Q: What is the target, and where does the binder sit on it?

A: It is a toxin from the Rhizobium/Agrobacterium group. The site spans two helices and the neighbouring strands, mixing hydrophobic side chains with charged ones.

Q: The target's sequence is: MKRLIVSPRAARDIDGIFDYTEEQWGLDQAITYTLGLKSSLQEICEGGRRGRKIPQLTKAYLIVTYQSHYLVYRETRQAIVLIRILHQRMNIGRHL

The starting design, an 89-residue minibinder, is: MSIKELLKKAVEKARKEKGKGGVELEVEVKGENEIKVKAKEVDPNAEPEAVFLFFGDPKPRMRLVDMSEEEIDELLSILEKQLKRLMRQ

This is the structural model for those sequences.
């Protein structure tokens, strides 16, 4: 099982997603949604799920979709490094 | 004193030389209004780490390594918000 490293920027993304979801749909939805984000990350760390490469980027980033968001990460032998969590309507290249 | 100020003081206390060395911070919510904070200096070459997610870890841990004071401040603000969310449960 690989270790999860959450970058400072990704931590801000998670916090922003929680706040926005709570504001729009209430605390219960914000909790449910962010627990789902956590579960998706755990599956990646356990090797149960692997993202796809982003063709337009030269960096070796991988992407997994969870509901309305892309989880953008890179992989080392020991770790999954979460880089960003971006809303699907955002242009991935412009925000990486 | 706010949770964020408590966290900042714990980080400062763990650093033996002001503004140097990395810090590993571990926090546990003990009850409705009680937290326990552990902080220790770590190797400045250690990988940075933030392992907390909302409701993901009852003992959130992070390594504050190779970060500006502004980045540390932002991460401690985020940790404070997450601890407050846990305490609202």
């Amino acid at each position: 099982m690989k270790r999860l490293i959450v970058s400072p920027r990704a931590a801000r993304d998670i916090d922003g997603i929680f706040d926005y979801t709570e504001e729009q749909w209430g605390l219960d939805q914000a909790i449910t949604y962010t627990l789902g984000l956590k579960s998706s990350l755990q599956e990646i760390c356990e090797g149960g799920r692997r993202g796809r490469k982003i063709p337009q980027l030269t960096k070796a980033y991988l992407i997994v979709t969870y509901q309305s968001h892309y989880l953008v990460y890179r992989e080392t032998r020991q770790a999954i490094v979460l880089i960003r969590i971006l809303h699907q309507r955002m242009n991935i290249g412009r925000h990486l | 004193m706010s949770i964020k100020e408590l966290l900042k003081k714990a980080v400062e206390k763990a650093r033996k030389e002001k503004g140097k060395g990395g810090v590993e911070l571990e926090v546990e919510v003990k009850g409705e209004n009680e937290i326990k904070v552990k902080a220790k200096e770590v190797d400045p070459n250690a990988e940075p780490e933030a392992v907390f997610l909302f409701f993901g870890d009852p003992k959130p841990r992070m390594r504050l390594v190779d970060m500006s004071e502004e980045e540390i401040d932002e991460l401690l603000s985020i940790l404070e918000k997450q601890l407050k969310r846990l305490m609202r449960q």

What is known about how they meet?

A: Every structure and effect here comes from a computer prediction, with nothing measured in a lab. A binder loop runs along a target strand, where binder A50 makes a backbone hydrogen bond with target V6. The binder's second helix lies against target P8, R12 and D15.

Q: Each mutant is made from the best design so far, the working design, and compared with it. Tell me what L75A does to affinity for the target.

A: It lowers the predicted affinity. L75, in the binder's second helix, rests against target P8, which alanine hardly reaches. Binder I78 also loses contact with target D15. A methyl group is probably too short here, and leucine stays.

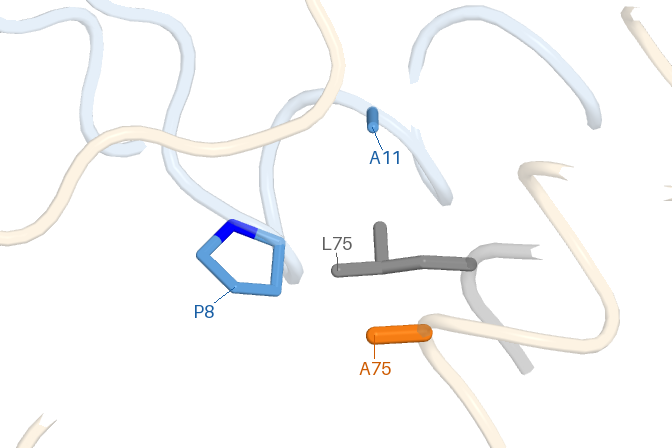
L75A beside target P8 and A11, with the old side chain in gray, the new one in orange and target residues in blue. In every panel, a dashed line is a polar contact in that particular model; the description keeps to bonds found in a majority of the models.

Q: Does I78Y disrupt the binder's association with the target?

A: Yes, the predicted association is badly disrupted. I78, on the same helix, lies against target R12 and D15. With tyrosine there, the binder cannot be placed reliably, so there are no new contacts to interpret. The ring may simply not fit the space isoleucine fills.

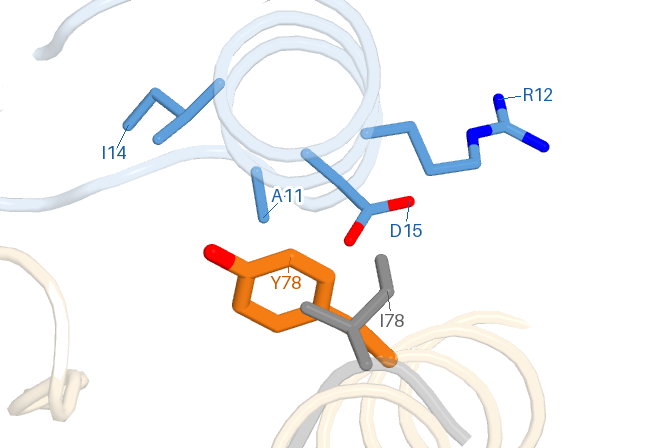
I78Y with target A11, R12, I14 and D15.

Q: Would P48F hurt how this binder sticks to the target?

A: Yes, it's predicted to hurt. This loop proline only grazes target I5, while phenylalanine settles against it, and binder E47 gains contact with target R3. But the backbone hydrogen bond between binder A50 and target V6 disappears. Proline may hold the loop in the shape that bond needs.

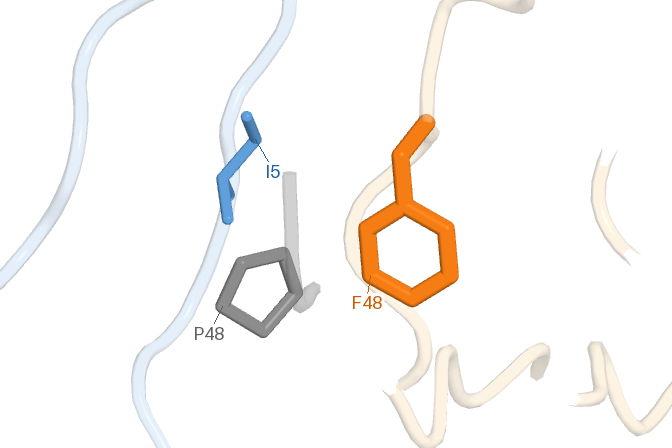
P48F near target I5, with the old binder laid onto the new pose.

Q: Would you expect L75Q to help this binder engage the target?

A: Yes, it should help. Glutamine keeps leucine's contact with target P8 and adds a hydrogen bond to that residue's backbone, which plausibly explains the gain. Elsewhere, binder E49 forms a salt bridge with target R3, and binder F55 trades target I31 for K38, though binder R85 loses its bridge to target D15. L75Q joins the working design.

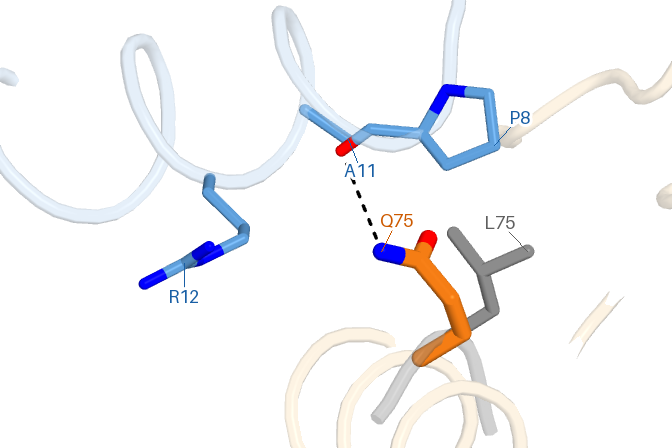
L75Q with target P8, A11 and R12.

Q: Tell me what L53N does to affinity.

A: It lowers it, in the prediction. In the working design, neither residue at this loop position keeps a steady hold on the target, so the effect looks indirect. Binder F52 leaves target A11, binder F54 shifts from target I31 to I14 and T34, and binder F55 loses a backbone hydrogen bond to target K38. Leucine may help position these neighbours.

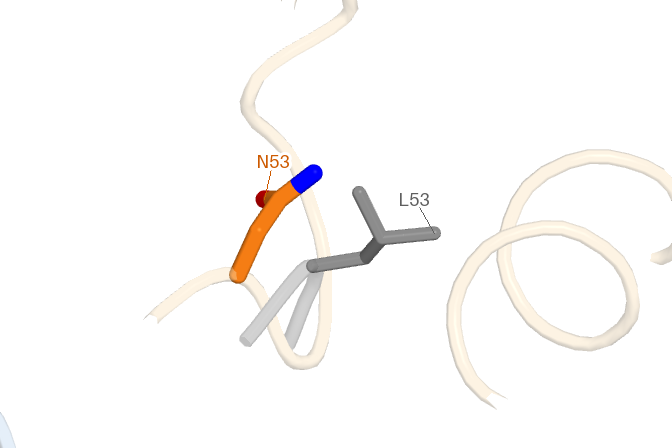
L53N, with no target residue close enough to be drawn.

Q: Does A50I disrupt association?

A: Yes, the modelled association is weaker. The loop keeps its backbone bond to target V6, and isoleucine adds contact with target P8. Farther off, binder D57 and R85 lose salt bridges to target K38 and E22 respectively, although R85 regains target D15. The extra bulk may nudge the binder into a poorer position.

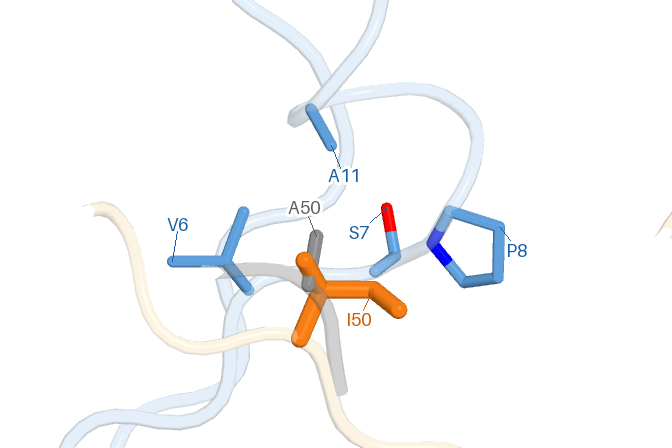
A50I with target V6, S7, P8 and A11.

Q: Would R63D hurt how the binder sticks?

A: Yes, it's predicted to hurt a great deal. R63, on the binder's third strand, sits near target R3, another positive charge. Aspartate removes that repulsion but finds no lasting partner on the target. Meanwhile binder P48 loses target P8, and binder F54 exchanges target F18 and I31 for K38. The local contacts don't explain so large a loss.

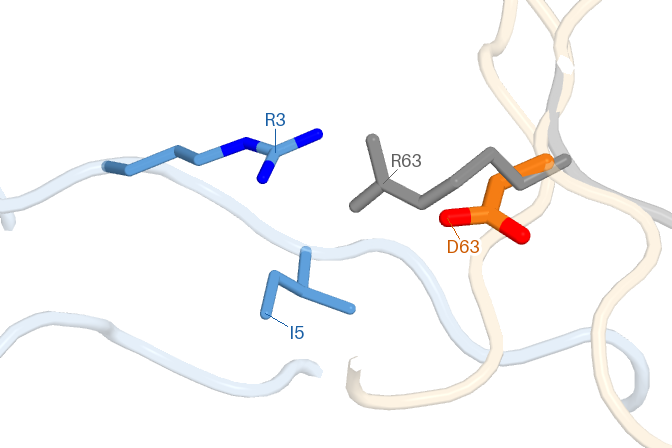
R63D with target R3 and I5.

Q: Would you expect I78T to help engagement?

A: No, it should hinder engagement severely. Threonine still touches target D15 but gives up target R12, and binder E74 loses its packing against R12 too. Threonine branches like isoleucine but is smaller and polar, so it probably covers the hydrocarbon part of that arginine poorly.

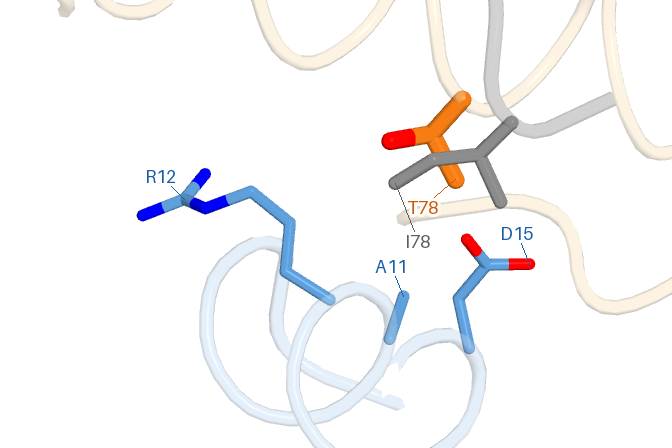
I78T with target A11, R12 and D15.

Q: Tell me what R15K in the binder does to affinity.

A: It leaves the predicted affinity about unchanged. The swap keeps a positive charge in the binder's first helix, where neither side chain has a stable target contact. Some loop contacts shift, with no evident consequence, and the working design keeps arginine.

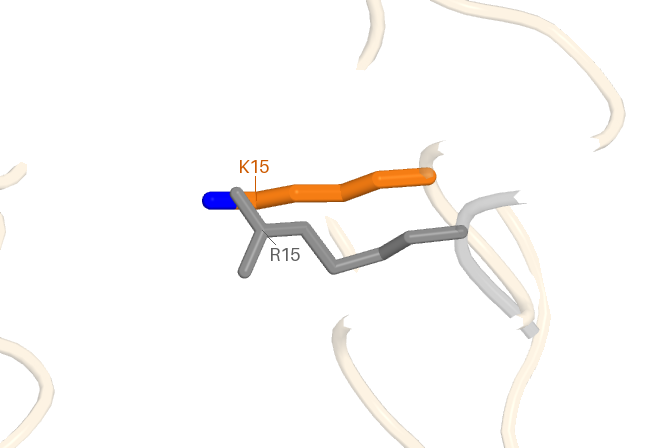
R15K, with no target residue near enough to show.

Q: Does R63E disrupt association?

A: Yes, association is predicted to suffer. Like aspartate, glutamate ends the like-charge pairing with target R3 without forming a steady salt bridge. Binder F52, F54 and F55 lose target A11, I31 and T34 respectively, although other contacts appear. Since both acids do worse, arginine may be supporting the binder's own structure.

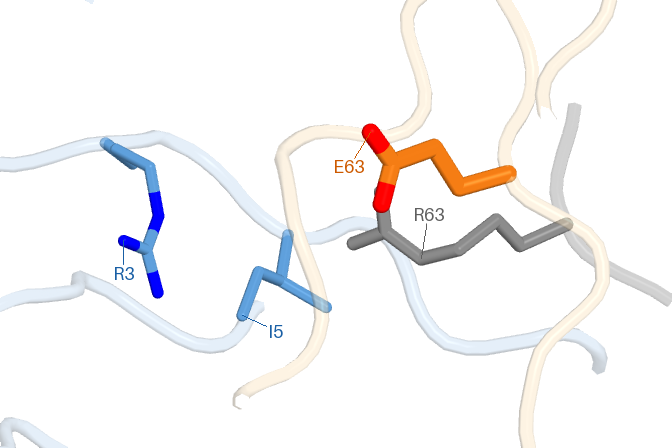
R63E with target R3 and I5.

Q: Would F54L hurt how the binder sticks?

A: No, likely no real effect. This loop phenylalanine touches target F18 and I31, and leucine touches target F18 and T34. Binder F55 picks up target L4 and L41, while binder D57 loses its salt bridge to target K38. Gains and losses seem to cancel, and F54 stays.

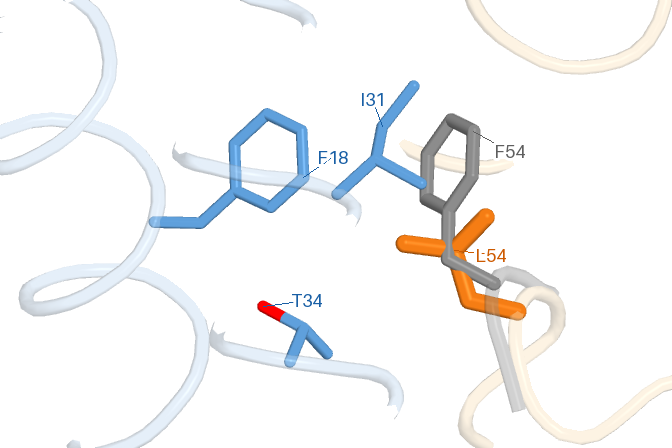
F54L with target F18, I31 and T34.

Q: Would you expect Q75I to help engagement?

A: No, it should hinder it greatly. Isoleucine still meets target P8, but its side chain cannot make glutamine's hydrogen bond to the backbone. Binder P48 also loses target P8, and other loop contacts rearrange. Taken with alanine and leucine, this suggests that the position benefits from both reach and a hydrogen bond donor.

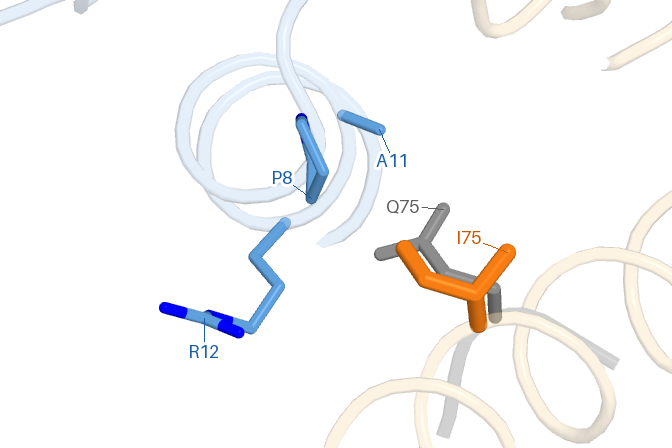
Q75I with target P8, A11 and R12.

Q: Tell me what F52L does to affinity.

A: It raises the predicted affinity by a large margin. The loop's phenylalanine lies against target A11, I14 and D15, whereas leucine sits against target V6 and I14, both hydrophobic. Binder F54 moves from target F18 and I31 onto I14, T34 and L37. The smaller, more flexible side chain probably fits better between the target's strand and helix, letting the loop reseat. The working design now carries F52L along with L75Q.

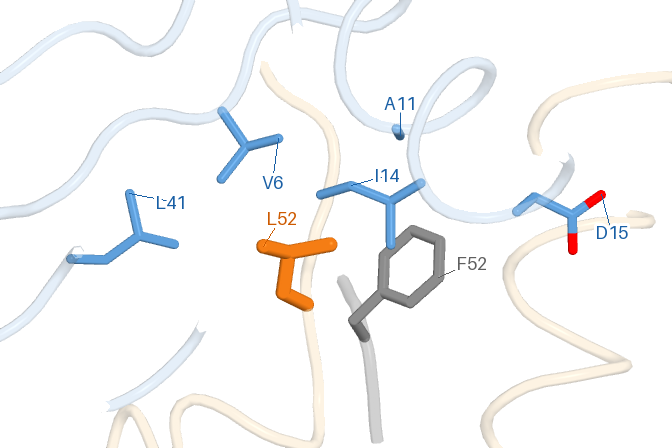
F52L with target V6, A11, I14, D15 and L41.

Q: Does F54N disrupt association?

A: No, the computed association is essentially unaffected. Phenylalanine now contacts target I14, T34, L37 and K38, while asparagine only brushes target L35 and K38. Its neighbours may compensate: binder A50 closes onto target V6, and binder L52, leaving target I14, reaches target K38, to which binder L53 adds a backbone hydrogen bond. The mutation is not carried forward.

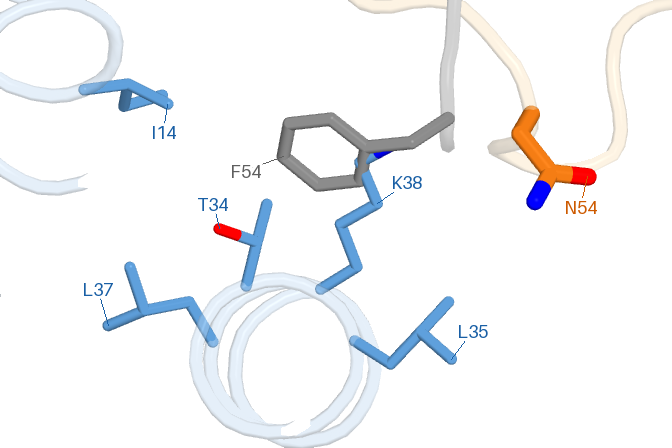
F54N with target I14, T34, L35, L37 and K38.

Q: Would L52Y hurt how the binder sticks?

A: Yes, it's predicted to hurt badly. Tyrosine keeps target I14 but loses V6, and binder F54 comes away from target I14, T34 and L37. Those lost contacts are the ones that arrive with leucine, which supports the idea that an aromatic ring is too bulky here.

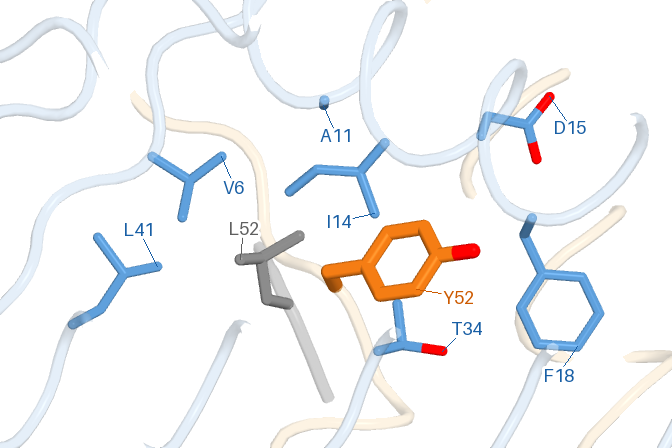
L52Y with target V6, A11, I14, D15, F18, T34 and L41.

Q: Would you expect I78N to help engagement?

A: No, it should hinder engagement sharply. Asparagine loses target R12 and scarcely reaches D15, while binder F54 slips from target I14, L37 and K38 toward I31. As with threonine, a small polar side chain appears unable to replace isoleucine's hydrophobic surface.

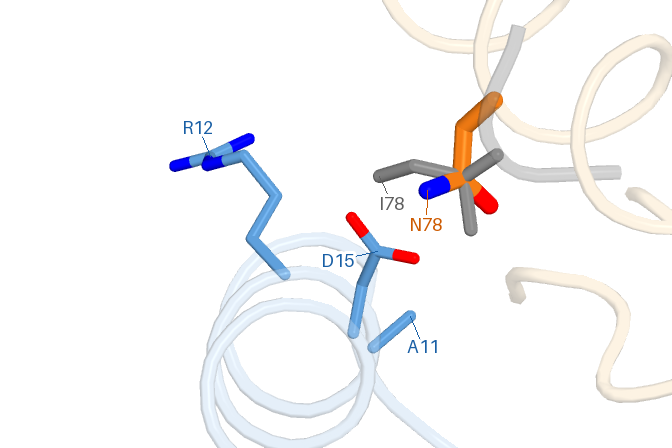
I78N with target A11, R12 and D15.

Q: Which design comes out best overall?

A: The one with L75Q and F52L. It is predicted to bind far better than the start, and its interface is modelled with confidence. Its sequence is: MSIKELLKKAVEKARKEKGKGGVELEVEVKGENEIKVKAKEVDPNAEPEAVLLFFGDPKPRMRLVDMSEEEIDEQLSILEKQLKRLMRQ

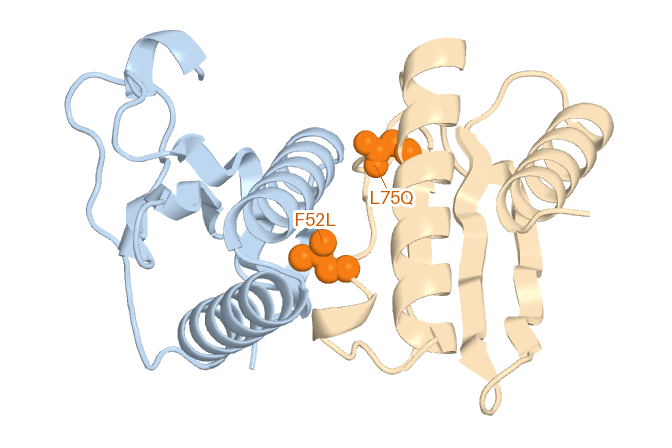
The whole final complex, with the target in pale blue, the binder in pale orange and the side chains changed by F52L and L75Q as orange spheres.

Q: What does this target want from a binder?

A: The predictions favor a closely fitted helix and loop. On the binder's helix, they favor glutamine at 75, to touch target P8 and hydrogen-bond to its backbone, and isoleucine at 78, against target R12 and D15. Salt bridges flank these, from binder E74 to target R12 and from binder K81 and R85 to target D15 and D19, though no mutant tests them directly.

In the binder's loop, they favor leucine at 52, against target V6 and I14, with proline at 48, leucine at 53, and alanine at 50, whose backbone pairs with target V6. Position 54 is more tolerant, accepting leucine or asparagine in the designs where each appears.

They disfavor aromatic rings at 52, tyrosine or small polar residues at 78, purely hydrocarbon side chains at 75, and extra bulk at 48 or 50. They also argue against an acid at binder position 63, however inviting the nearby target R3 looks.